Interviewer: The target is a BrnT family toxin from Pseudomonadota. Where does the binder sit on it?

Designer: The binder, a nanobody, covers several strands and the neighbouring helices and loops. Structures and changes in binding alike are computed predictions, not measurements.

Interviewer: The target sequence is: MTSPLLTWDEDKNLSNQRKHGLSFEIAARVFIDPFHLSVQDRIEDGEQRWQTVGQIDGLAVVLVAHTFTEEGPLDEPVEVIRIISARPATRKERKRYEEG

The starting nanobody, numbered sequentially along its chain, is: EVQLVESGGGLVQPGGSLRLSCAASGRISFFLLQAWYRQAPGKGRELVAGINFLGYTYYADSVKGRFTISRDNAKNTLYLQMNSLRPEDTAVYYCVAIDRSSGSVRLLEEDAYDYWGQGTLVTVSS

The two are predicted to dock like this:
């Protein structure tokens, strides 16, 4: 099994930067945080929707909304993570992340 | 549905090395997080090392620099290379994993791991 592909829609990336001051390039670093909390939000149109809360560069706690999908042939699947949005975590979200 | 089977445990002298393996079988899905936990006699379970789906690793402070977690995705096998072993490393070592069906991922929460191996005993003694 190969490493997953990390991708996004560039128009959504630009919109997210205007709205939240956070690029998807920076938000992707949330997955480097070994203490990230990832929770499946729902399945929508056969697509798993996830929220990942974590610390970027040891400083900011963010929430990243993303998908997990499997693409390609059944005997050679590639996992794809698509970032949908990213923003600073709320106080409640940070508390869940910190509590463990 | 998924079965995890550890091997490679045994008796070793202090300062020695062991390599643990964990083979995954059954209905294999994409693992979001794989880890090694251990339980010493009379103690609770503790995280030893973890590796997420992107390959980023974590090590407990007690094993940093001595243990290395790795995996071979083609063989569905997780490894723990244990060097410079000490008597306090004596424990049953468990291979654990989370896949998409679990609904959440959290490294330090043992209840988040739906798949547990049977364990392999490592004894470090003179």

Each round is compared with the template, the best design so far. What does mutating binder arginine 100 to tyrosine do?

Designer: Arg100, in CDR3, lies against target Gln48 and Phe68 and forms a salt bridge with Glu79. Predicted binding is weaker. No reliable pose emerges, but losing the charge pair is a plausible cause.

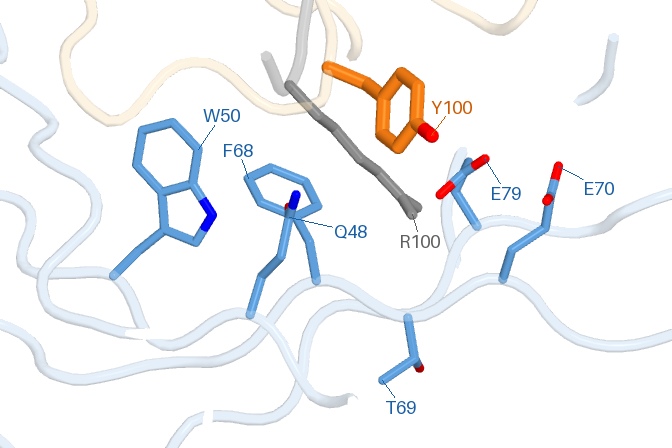
Arginine 100 to tyrosine, overlaid on the template pose near target Phe68 and Glu79, with the old side chain gray, the new orange and target residues blue. Only one of the repeated predictions is pictured each time, with dashes for its possible hydrogen bonds; the text goes by what most predictions agree on, which may be fewer bonds.

Interviewer: And leucine 108 to aspartate?

Designer: This CDR3 leucine rests on target Phe35. Predicted affinity falls. The placement is uncertain, though a charge may suit that ring less well than leucine.

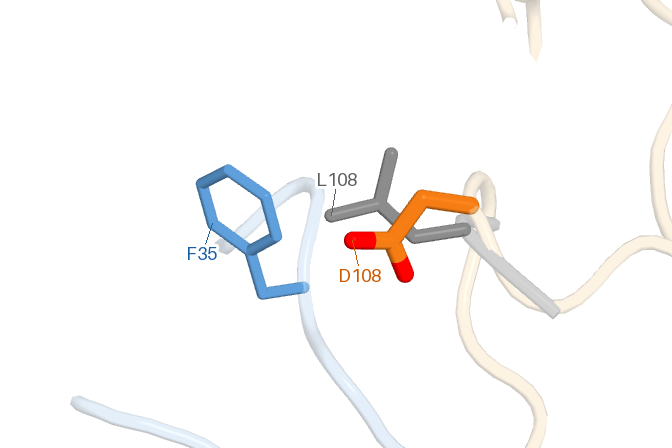
Leucine 108 to aspartate, overlaid on the template pose beside target Phe35.

Interviewer: Next door, leucine 107 to phenylalanine?

Designer: Leu107 contacts target Pro34. The variant has weaker predicted binding and no dependable pose. Perhaps the ring is too bulky.

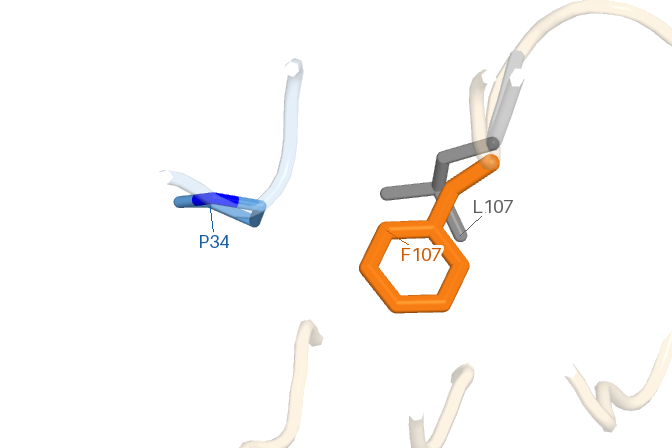
Leucine 107 to phenylalanine, overlaid on the template pose beside target Pro34.

Interviewer: What about serine 104 to arginine with leucine 107 to threonine?

Designer: In CDR3, Ser104 grazes target Ser38, Val39 and Trp50, while Leu107 meets Pro34. Predicted affinity falls. The new contacts are unclear, and either mutation could be responsible.

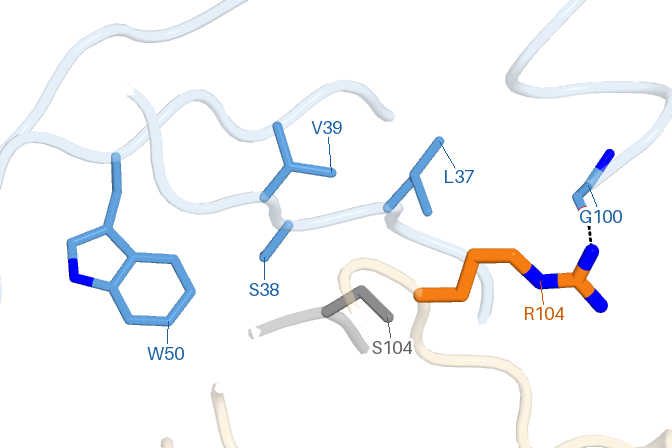
Serine 104 to arginine near target Ser38, Val39 and Trp50.

Interviewer: Suppose leucine 108 to aspartate comes with glutamate 109 to arginine?

Designer: Leu108 rests on target Phe35, and Glu109 just brushes Gly100. Predicted binding is far stronger, and this becomes the template. Asp108 still touches Phe35, while Arg109 lies against Gly100 and hydrogen-bonds to its backbone. Binder Arg106 gains contact with Phe35, and Arg100 stops packing against target Phe68. Gly100 ends the target chain, so arginine may suit its terminal carboxylate better than glutamate does, but that mutation isn't tested alone.

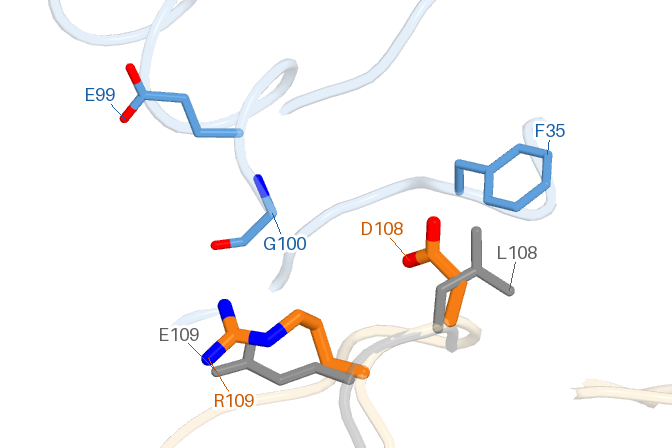
Leucine 108 to aspartate and glutamate 109 to arginine near target Phe35, Glu99 and Gly100.

Interviewer: Then arginine 109 to proline?

Designer: Arg109 holds the backbone of target Gly100. Predicted affinity falls sharply, leaving no trustworthy pose. Proline cannot donate that hydrogen bond and may also distort the loop.

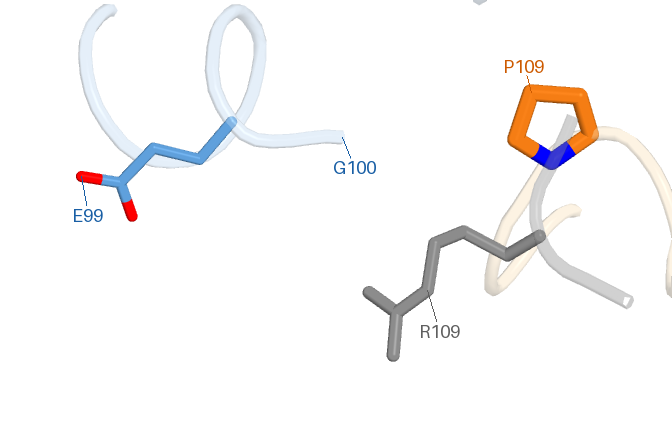
Arginine 109 to proline near target Glu99 and Gly100.

Interviewer: In CDR2, how does tyrosine 58 to leucine fare?

Designer: Tyr58 lies against target Pro34 and Phe35. Predicted binding is much weaker. The geometry is unresolved, but leucine probably cannot replace a flat aromatic face against those rings.

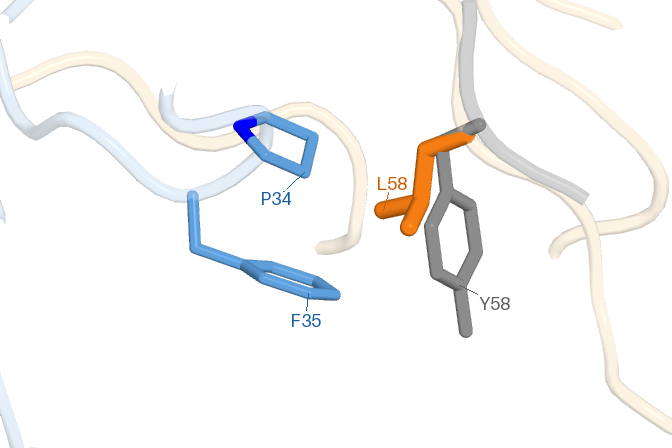
Tyrosine 58 to leucine, overlaid on the template pose beside target Pro34 and Phe35.

Interviewer: And arginine 100 to leucine with serine 101 to lysine?

Designer: Arg100 pairs with target Glu79 and hydrogen-bonds with Gln40 and the Phe68 backbone, while Ser101 skims Gln40. There is a large fall in predicted affinity, with no settled pose. Losing the salt bridge could matter, as could adding lysine.

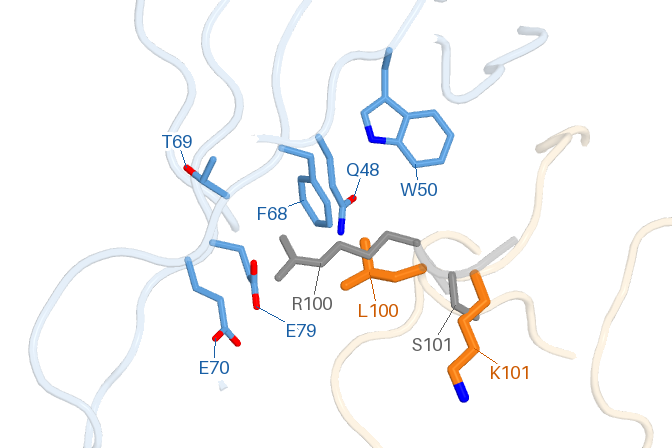
Arginine 100 to leucine and serine 101 to lysine near target Phe68, Glu70 and Glu79.

Interviewer: What of tyrosine 56 to arginine with arginine 106 to lysine?

Designer: Tyr56 in CDR2 touches target Ile32. Arg106 in CDR3 touches Phe35 and Gly100 and bonds to the Tyr97 backbone. Predicted binding is weaker. Arg56 keeps Ile32, while Lys106 bonds to the Phe35 backbone and touches Leu37 and Gly100. Binder Tyr58 loses Pro34, and Arg109 loses its hydrogen bond. Those losses may explain it, though neither mutation is isolated.

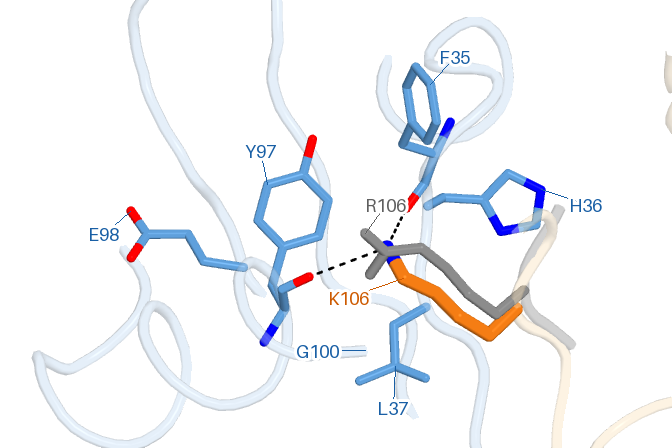
Arginine 106 to lysine near target Phe35, Leu37, Tyr97 and Gly100.

Interviewer: How about phenylalanine 53 to isoleucine?

Designer: Phe53 in CDR2 sits among target Pro4, Phe31, Phe68 and Ile81. Predicted affinity rises, so the mutation joins the template. Ile53 touches Glu79 instead, and Phe30 in the binder's CDR1 trades Pro4 for target Glu70, Pro77 and Val78. The smaller side chain may let CDR1 settle against that surface.

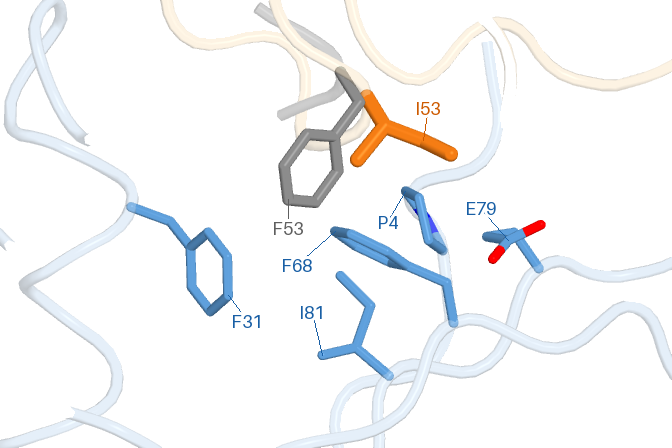
Phenylalanine 53 to isoleucine among target Pro4, Phe31, Phe68, Glu79 and Ile81.

Interviewer: And arginine 106 to tyrosine?

Designer: Arg106 now bonds to the backbones of target Phe35 and Tyr97 and leans on Phe35 and Leu37. Predicted binding becomes far weaker, without a reliable pose. Tyrosine probably cannot bridge those backbone groups as arginine does.

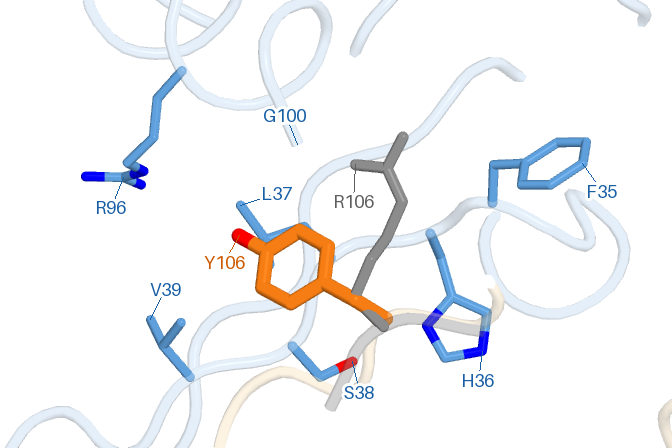
Arginine 106 to tyrosine, overlaid on the template pose near target Phe35 and Leu37.

Interviewer: What happens with tyrosine 58 to aspartate plus serine 104 to isoleucine?

Designer: Tyr58 covers target Pro34 and Phe35, and Ser104 lightly meets Leu37, Ser38 and Val39. Predicted affinity falls steeply. The arrangement is uncertain. Losing the aromatic ring would fit the earlier leucine result, but Ile104 may contribute.

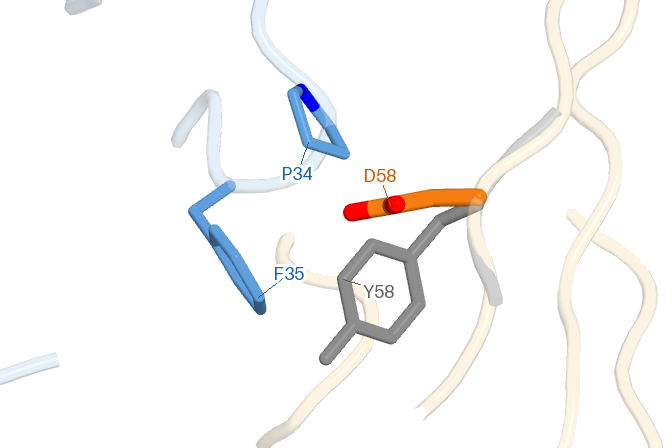
Tyrosine 58 to aspartate, overlaid on the template pose beside target Pro34 and Phe35.

Interviewer: What about returning aspartate 108 to leucine?

Designer: Asp108 touches target Phe35. Predicted binding is much weaker. Leucine touches it too, but binder Arg106 shifts from Phe35 to target Gly100. Since aspartate was unfavorable beside Glu109, its value seems to depend on context: it may repel a neighbouring glutamate yet help position neighbouring arginines.

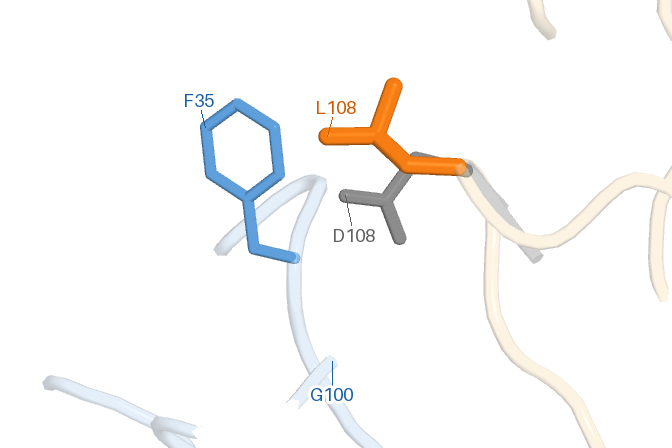
Aspartate 108 to leucine near target Phe35 and Gly100.

Interviewer: And valine 105 to alanine?

Designer: Val105 in CDR3 bonds backbone to backbone with target Ser38 and nestles against Ser38 and Trp50. Predicted affinity is about unchanged, so the template keeps valine. Alanine retains the bond but loses the packing, and binder Leu107 loses Pro34. Binder Ser104 and Arg106 gain contacts with Val39 and Gly100 respectively, which may compensate.

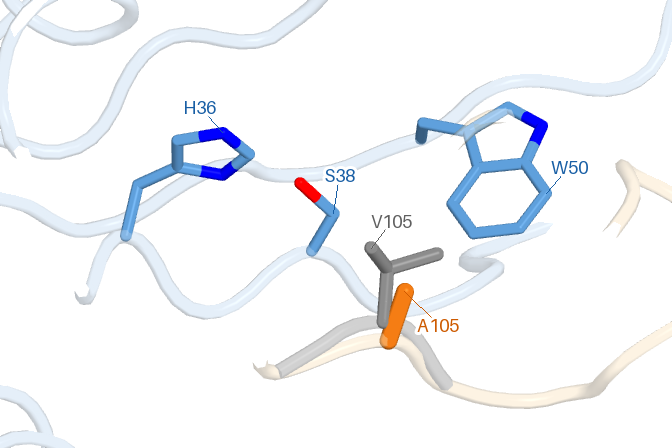
Valine 105 to alanine near target Ser38 and Trp50.

Interviewer: Back in CDR2, leucine 54 to valine?

Designer: Leu54 reaches target Pro4, Phe31 and Ile81. This round gives far weaker predicted binding. Valine keeps Pro4 and Phe31 and adds a backbone bond to target Ser3, but misses Ile81. Binder Asn52 and Ile53 gain contacts, while Phe30 loses Glu70, Pro77 and Val78. Leucine's longer reach may keep both loops seated.

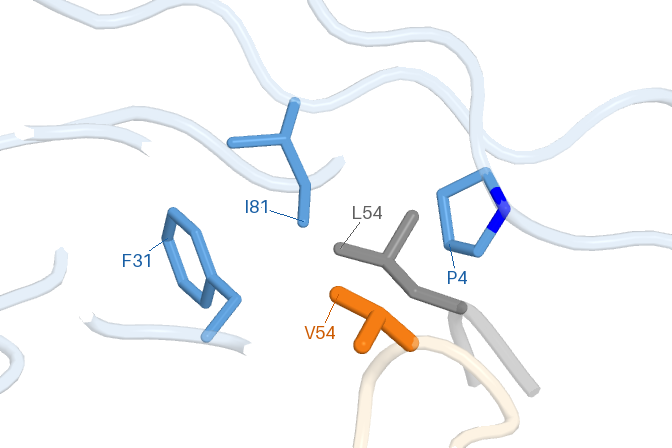
Leucine 54 to valine among target Pro4, Phe31 and Ile81.

Interviewer: How about arginine 100 to isoleucine with valine 105 to arginine?

Designer: Arg100 now forms salt bridges with target Glu70 and Glu79, and Val105 sits against Ser38 and Trp50. Predicted affinity falls a long way, with no clear pose. Lost charge pairing, crowding near Trp50, or both could be responsible.

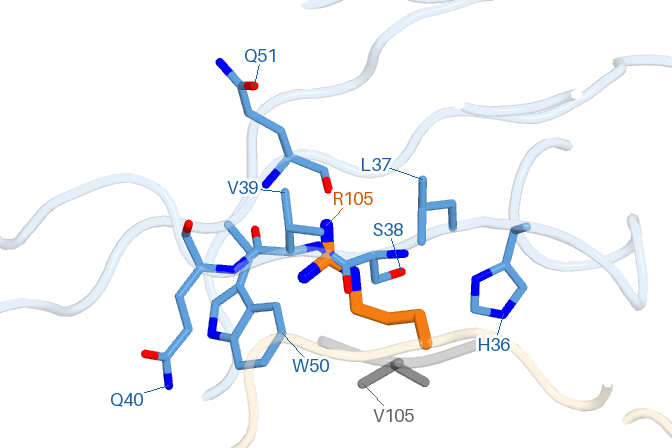
Valine 105 to arginine, overlaid on the template pose near target Ser38 and Trp50.

Interviewer: And arginine 100 to asparagine with leucine 107 to tyrosine?

Designer: Arg100 pairs with those same glutamates, and Leu107 meets target Pro34. Predicted binding is far weaker. The contacts cannot be assigned, but both lost charge and added bulk echo earlier unfavorable mutations at these positions.

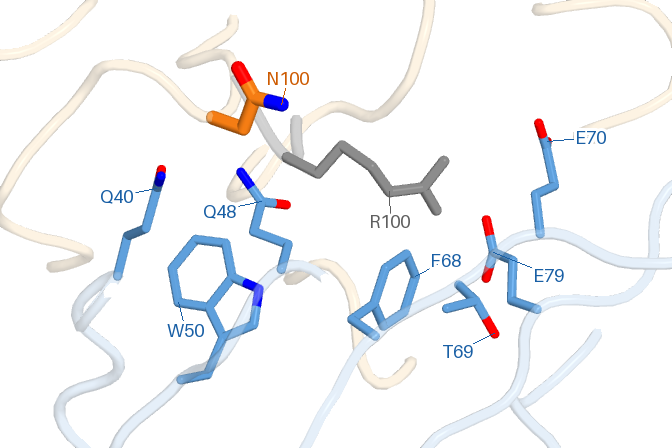
Arginine 100 to asparagine near target Gln40, Glu70 and Glu79.

Interviewer: What about serine 102 to asparagine with arginine 109 to lysine?

Designer: In CDR3, the Ser102 backbone bonds to target Gln40, while Arg109 now only grazes Gly100. Predicted affinity falls greatly. Asn102 loses that bond, and Lys109 hardly reaches Gly100. Contacts also shift in CDR1 and CDR2, with Phe30 losing target Glu70 and Pro77. The binder may sit differently, but the contacts don't single out either mutation.

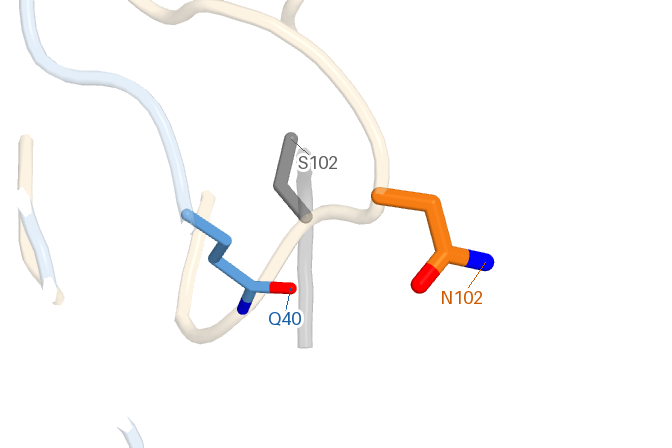
Serine 102 to asparagine beside target Gln40, with the old binder overlaid on the new pose.

Interviewer: Which design ranks best overall?

Designer: The one combining phenylalanine 53 to isoleucine, leucine 108 to aspartate and glutamate 109 to arginine. Its predicted binding is far stronger than the start's, with moderate confidence in the modelled interface. Its sequence is: EVQLVESGGGLVQPGGSLRLSCAASGRISFFLLQAWYRQAPGKGRELVAGINILGYTYYADSVKGRFTISRDNAKNTLYLQMNSLRPEDTAVYYCVAIDRSSGSVRLDREDAYDYWGQGTLVTVSS

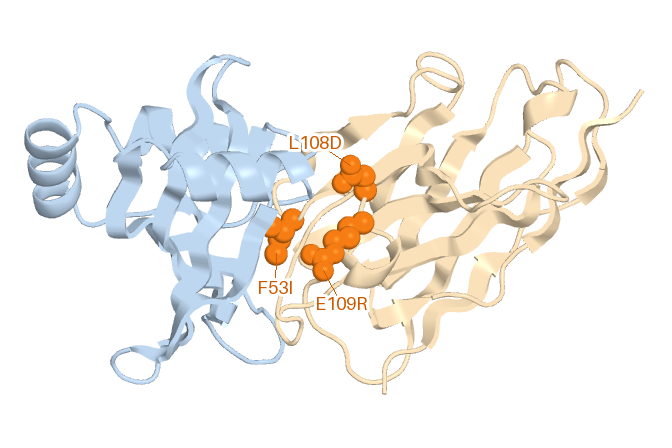
The final complex, with the target pale blue, the binder pale orange and side chains that differ from the start as orange spheres.

Interviewer: So what does this target want from a binder?

Designer: In CDR3, the predictions favor Arg100 facing target Glu70 and Glu79, Arg106 bonding to the target backbone, Leu107 on Pro34, and Asp108 together with Arg109. Binder Gly103 and Val105 pair their backbones with target Gln40 and Ser38, and alanine is tolerated at 105.

In CDR2, they favor isoleucine over phenylalanine at 53, a leucine at 54 long enough to reach target Ile81, and aromatic Tyr58 against Pro34 and Phe35. CDR1 adds Phe30 against target Glu70, Pro77 and Val78.

They disfavor neutral replacements for Arg100 or Arg106, shortening Leu54, removing the ring at 58, an aromatic at 107, proline at 109, and Asp108 beside Glu109.